The starting design is an 84-residue minibinder that lays one strand alongside a strand of its target, a BMP family ABC transporter substrate-binding protein from Micromonosporaceae. Every complex here is modelled, and every binding outcome is predicted from those models, not measured.

Starting design: DVYVKYIYSGGASFFFRANDRQLAFLLLLAYFLGRNGEQAFLQVYANPDEDYSDEEYERQFRRARRHMLRLVRRVIRRRLRRAA

Target: MDKRLQGSAATGRDAGRRLPGRPSWWLGGAAAVLVAAGLATWALWPGDERPDPRSRVYTEASACLLTPAQGTTDASAAPVWAGMQQASTETRGKVSFLEVDGAQTAQNASTFLATLVNGGCDVVLAAGEAPNGAVLQGAGQFPQAKFIAVTTVDDGKSLANVVRVTDSDPARVTSRVHDLVAEVLSAKGD

The predicted pose of the binder on its target:
């Protein structure tokens, strides 16, 4: 015997839209999206025609620079990068840089250094305090890698796989880096 | 333009071409990520390392950008949760 007394029609309304939105979280998200969209639009703005795809034959030789946070605009890195570019033009070796993001410490820079060493760089150069700290602390862990430490600090240590460039004059740094890197890139490209 | 190798420690890597504005944008993202415990490595080459078509360079750039923006969104969600 059914006992259902009355179907209490507690239904019959379409109130059931679950509206998840609270307006306040949209305001925070909307601001972030607008900033990102503005930056992306500016970054994607068509300012130039595509460069002519003029191929230049480059060797497999590679020199890589580890820089502080400002990259190649850093005062210690700029003359090093200039010398590397000169060597690349002369030898057709490849040159690149990687900036240390985050804390400017030897410990943090060590993970960036390892990325370059494992990425096929034939020589790794360091400019600035944190990059040089990473090289001087870590070069023993990579005995087959070659390093050029560009620093005025001389702690008296000698590492078989580290060449030091201790000049303080930027033009001498550029010239010394050019000569060292060109030799490495020429030897590999043969 | 310059050539960029994007490496994320979780195993993703992309090689793409970027103009100065695009590179500046990605470096800003990498700076933000690095300050928030996410390391994104942008290795900038003066010279091409791959012989991709223009279409493949563009595809690689979009993939790299999408990956970095996903990381940025993850960091932003984490920070908003803490602020709430």

Binder V44 and A46 form backbone hydrogen bonds with target F97 and V95. On one side, binder F41 rests against target L98, F112 and T115. On the other, the binder's N47 to D49 loop meets target Y58, S88 and K94.

Do the binder mutations F41I and F61E weaken or strengthen binding? F41, on the third strand, touches target L98, F112 and T115, while F61, in the second helix, has no stable target contact. They weaken predicted binding greatly, and no reliable pose emerges. Losing an interface ring or disturbing the fold could be responsible.

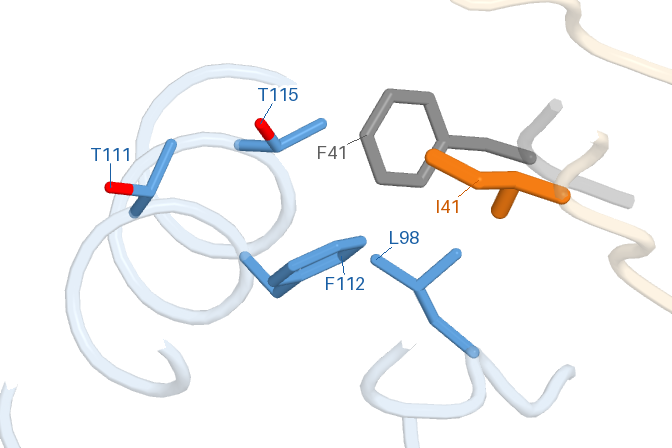
F41I beside target L98, T111, F112 and T115, with the old side chain gray, the new orange and target residues blue. Dashes in these pictures mark polar contacts in a single prediction; only those that persist from model to model count as bonds in the text.

Is a design with V44F and D54V worth synthesizing for tighter binding? Strand residue V44 pairs with target F97, while D54, in the second helix, has no regular partner. No, it is predicted to bind far worse. Its placement is uncertain, so contacts cannot say why.

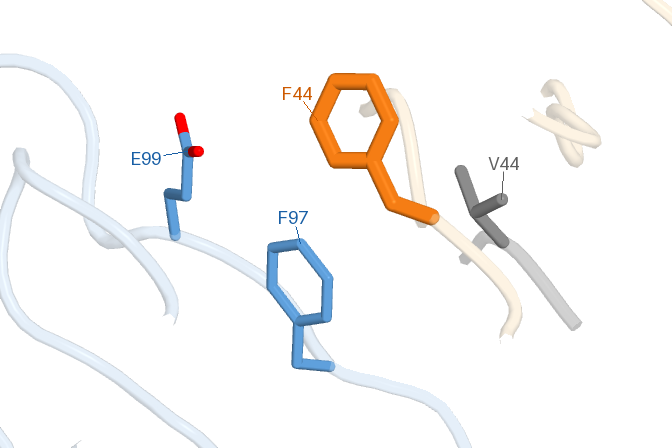
V44F beside target F97 and E99.

True or false: G34R with Y45F leaves binding about the same? G34, in the first helix, has no lasting contact, and strand residue Y45 lies against target S96. False: predicted binding improves, and both mutations carry forward. The binder shifts, with R34 forming a salt bridge to target D101 and touching F112. Binder Y31 also reaches D101, F45 keeps the S96 contact, and binder Q39 loses its hydrogen bond to target N108. The new charge pair plausibly helps, though it is not tested alone.

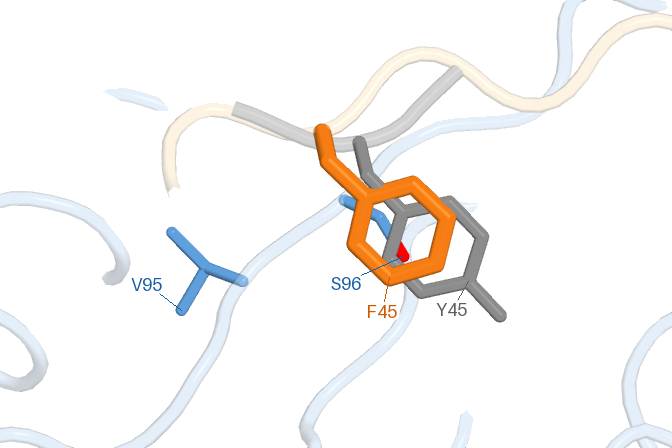
Y45F beside target V95 and S96.

If the binder carries L27K and D49S, does binding get stronger? L27, in the first helix, has no consistent contact, while loop residue D49 forms a salt bridge with target K94. Yes, it is predicted to, and this becomes the best design so far. In an adjusted pose, K27 forms a salt bridge with target E99 and S49 hydrogen bonds to K94. A second positive charge probably suits this acidic stretch, but either mutation could contribute.

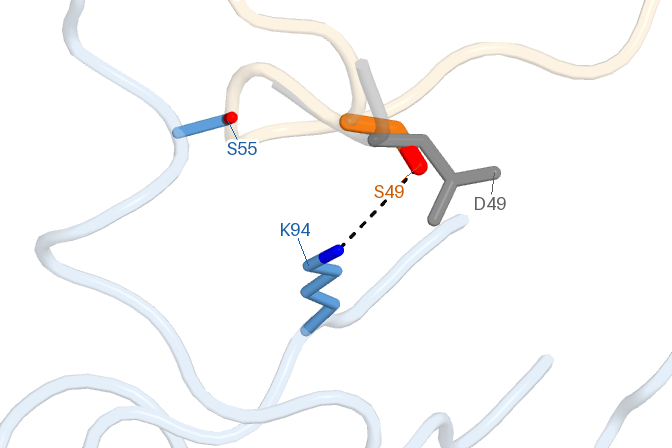
D49S beside target S55 and K94.

Do F45R and P48Y strengthen or weaken that design? F45 touches target S96, and loop residue P48 touches target S55 and Y58. They weaken computed binding sharply. Both new side chains end up near target K94, and binder N47 and S49 lose hydrogen bonds to target V95 and K94. Repulsion between arginine and lysine, or a loop loosened without proline, may explain it.

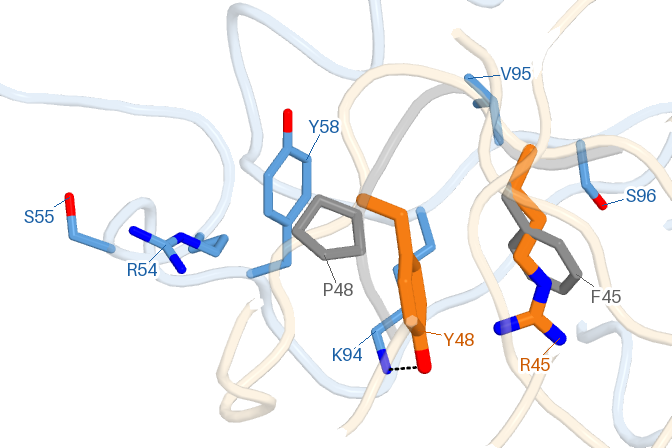
P48Y and F45R among target R54, S55, Y58, K94, V95 and S96.

Would V44S with F45Y be worth making for higher affinity? These strand positions contact target F97 and S96, respectively. Probably not, as predicted binding is about unchanged. Both contacts persist, as does the hydrogen bond to F97, presumably because serine offers the same backbone. Restoring tyrosine also hints that G34R supplies the earlier gain.

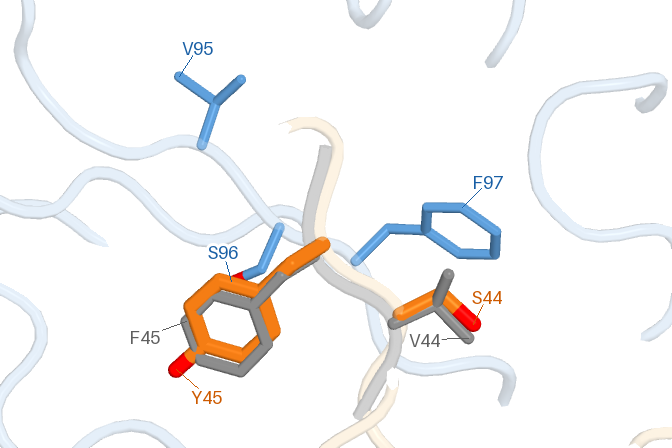
V44S and F45Y beside target V95, S96 and F97.

Is it true that Y31F with A46L roughly matches the best design so far? Helix residue Y31 touches target D101, while loop residue A46 touches target W81 and pairs with V95. True, by prediction. F31 keeps its contact, suggesting the hydroxyl is dispensable. L46 adds packing against target Q85 and V95 without evident benefit.

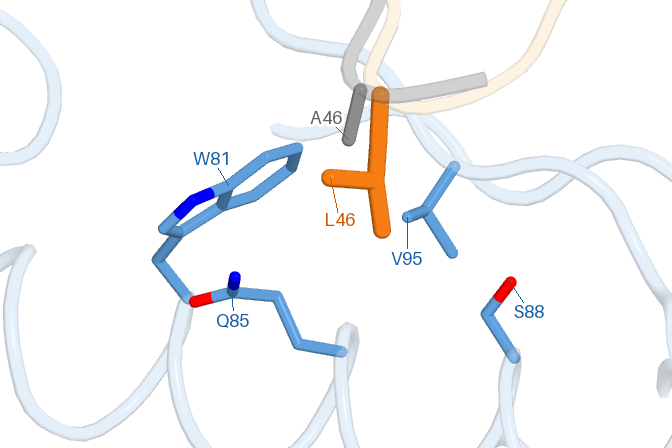
A46L beside target W81, Q85, S88 and V95.

Would R34D and F41S tighten binding? R34 pairs with target D101 and touches F112, and F41 now covers target T111, F112 and T115. No, modelled binding is far weaker. D34 puts negative charge beside D101, S41 only grazes target L98 and F112, and binder Y31 and S49 lose contacts. Repulsion and lost hydrophobic packing probably both matter.

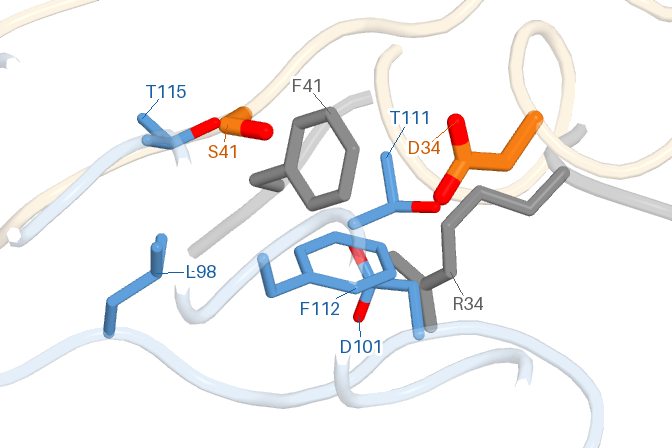
F41S and R34D among target L98, D101, T111, F112 and T115.

Which way do D20E and D51G move binding? Helix residue D20 has no stable partner, while loop residue D51 hydrogen bonds to target S55. Neither way: the prediction holds about level. Neither replacement engages the target, and binder Y31 and S49 lose contacts as the pose moves, so the lost interactions seem to contribute little.

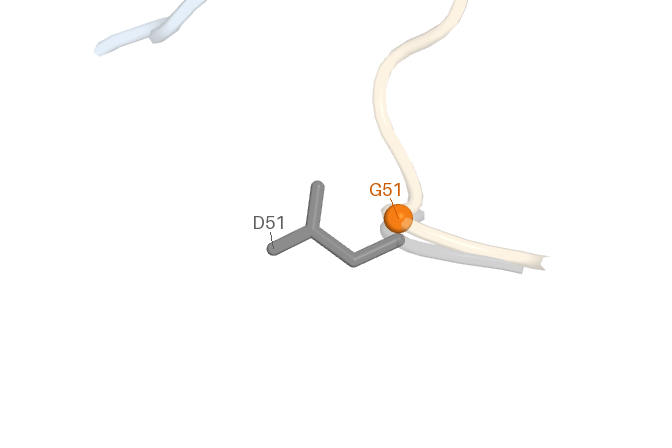
D51G, with no target residue near enough to draw.

Is F41L with S53F worth synthesizing? F41 sits against target T111, F112 and T115, and loop residue S53 makes no regular contact. No, it is expected to bind worse. L41 keeps F112 and T115 but loses T111, F53 finds no partner, and binder S49 loses its hydrogen bond. Leucine may fill this patch less fully than a ring.

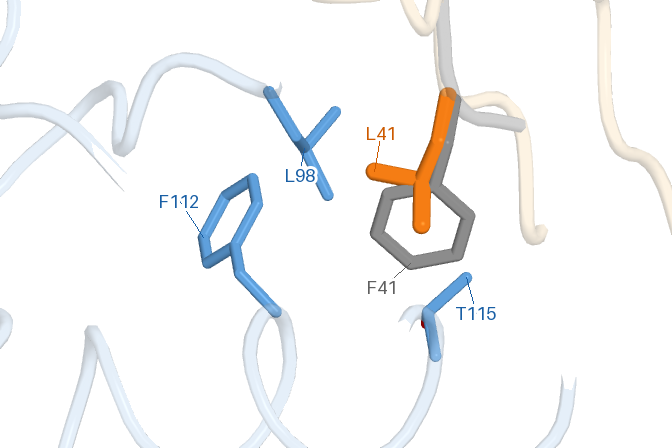
F41L beside target L98, F112 and T115.

True or false: F41S with S49Q makes little difference? F41 covers the same target patch, and S49 hydrogen bonds to target K94. False: predicted binding is worse. S41 merely brushes target L98 and T115. Q49 makes a backbone hydrogen bond with target S55, and the surrounding loop gains contacts with target P53, R54 and R56, which apparently cannot make up for the missing ring.

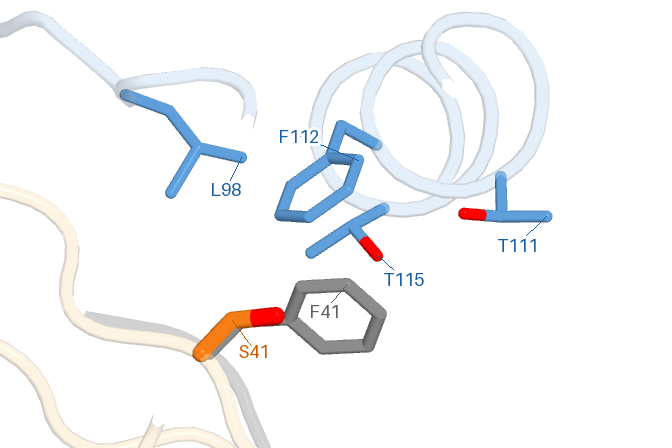
F41S beside target L98, T111, F112 and T115.

With I7L and K27Y, does the binder hold more tightly? I7, on the first strand, touches target T115, and K27 pairs with target E99. No, computed binding falls steeply. L7 still touches T115, Y27 lies against E99 without a salt bridge, and binder Y31 leaves target D101. Lost charge pairing is a likely cause, although leucine's different branching may also matter.

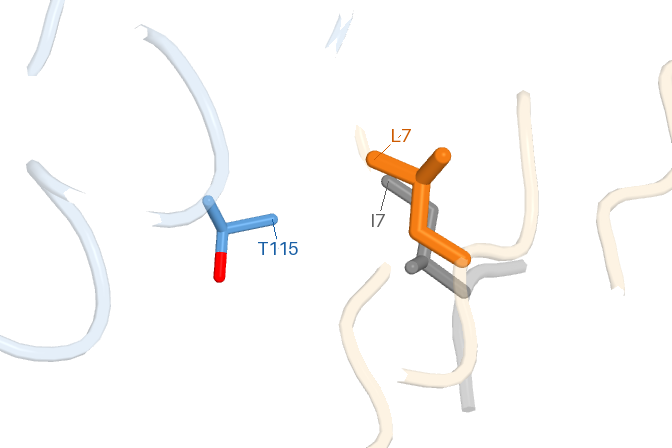
I7L beside target T115.

Do V2L and D51G help or hurt? V2, on the first strand, has no lasting contact, and D51 hydrogen bonds to target S55. Neither: predicted binding stays about the same. The new residues do not engage the target and binder S49 loses its hydrogen bond, again suggesting these loop contacts are optional.

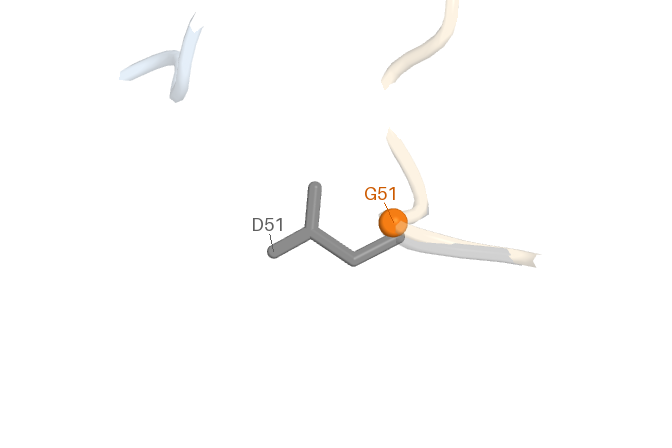
D51G, with no target residue within drawing range.

Is Y31D with A46S a good candidate for tighter binding? Y31 touches target D101, and A46 sits against target W81 while pairing with V95. No, it is predicted to bind worse. S46 retains both interactions, but D31 only skims target D101 and G102. An acid near D101, or a polar group against tryptophan, could be unfavorable.

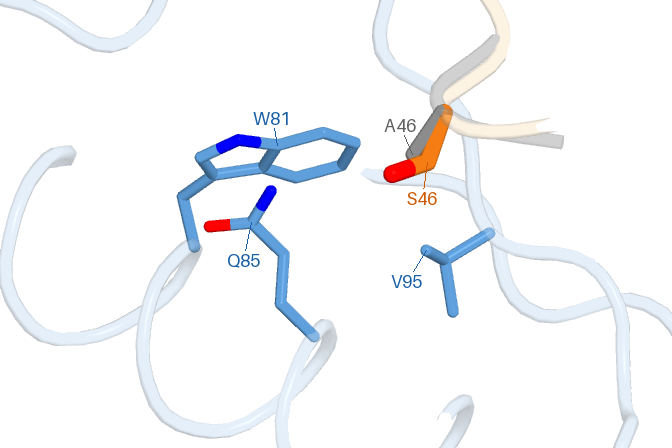
A46S beside target W81, Q85 and V95.

Does a design with D51Q and Y52W bind about as well as the best design so far? In the loop, D51 hydrogen bonds to target S55, and Y52 grazes target D52. Yes, they are predicted to bind about equally. Q51 bonds to the backbone of target R56, W52 has no stable partner, and binder Y31 and S49 lose contacts. This end of the loop appears adaptable.

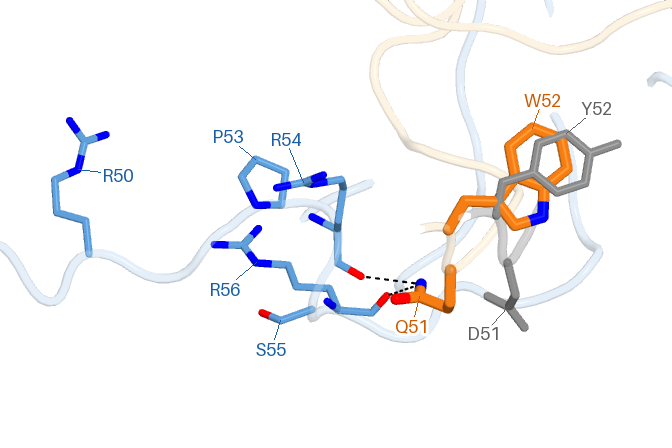
D51Q and Y52W near target R50, P53, R54, S55 and R56.

If the binder carries F45G and S49H, is binding stronger? F45 rests on target S96, and S49 hydrogen bonds to target K94. No, it is predicted to weaken. G45 hardly reaches target V95 and S96, and H49 touches K94 without the hydrogen bond. Since other designs tolerate losing that bond, glycine's reduced packing and greater flexibility seem the likelier cause.

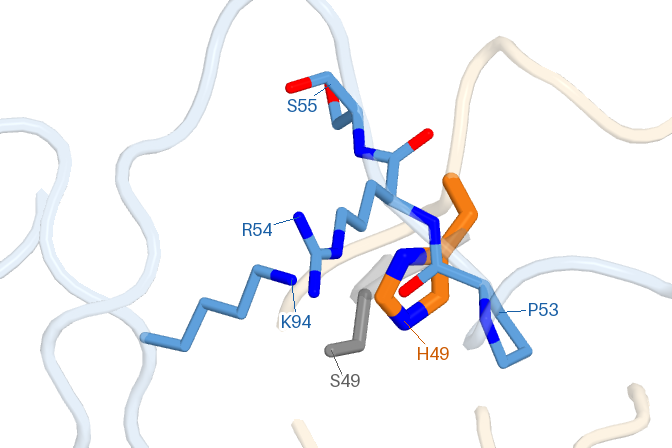
S49H near target P53, R54, S55 and K94.

Do I7E and L42Y weaken or strengthen binding? I7 touches target T115, while L42, on the third strand, brushes target F97 and L98. They weaken predicted binding greatly. The pose moves, with Y42 hydrogen bonding to target E99 and E7 scarcely reaching T115. Losing hydrophobic contact or accommodating a larger ring may cost more than the new bond returns.

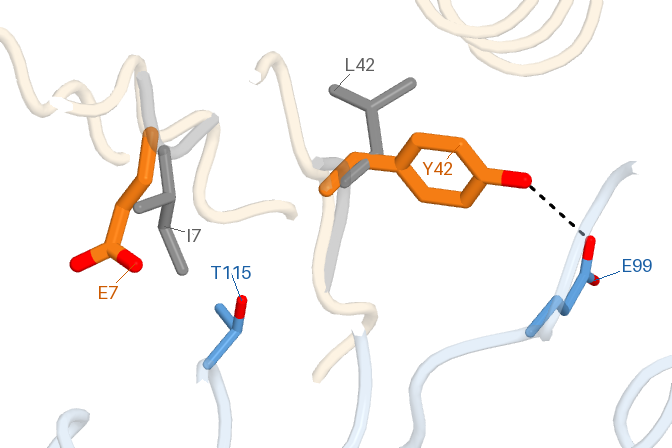
L42Y and I7E beside target E99 and T115.

The best design overall carries L27K, G34R, Y45F and D49S, and is predicted to bind far better than the start, in a confidently modelled pose.

Its sequence is: DVYVKYIYSGGASFFFRANDRQLAFLKLLAYFLRRNGEQAFLQVFANPSEDYSDEEYERQFRRARRHMLRLVRRVIRRRLRRAA

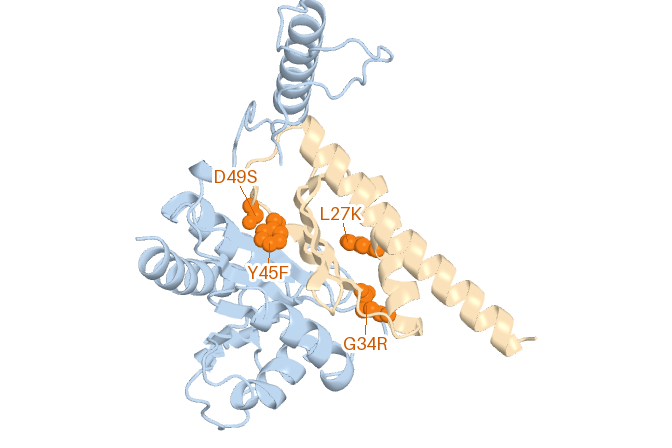
The whole final complex, with the target pale blue, the binder pale orange and side chains that differ from the start as orange spheres.

What, then, does this target want? The predictions favor backbone pairing from binder positions 44 and 46 to target F97 and V95, with some freedom in those side chains. Beside it, they favor phenylalanine at 41 and isoleucine at 7 against the target helix bearing F112 and T115, and an aromatic residue at 45 over target S96. Positive side chains at binder 27 and 34 complement target E99 and D101, while the loop contacts at 49 and 51 look negotiable.

Because the mutations come in pairs, individual blame remains an inference. Still, the predictions argue against shrinking binder F41, putting glycine or arginine at 45, replacing P48 with a bulky ring, removing the charge at 27, or placing acids at 7, 31 or 34.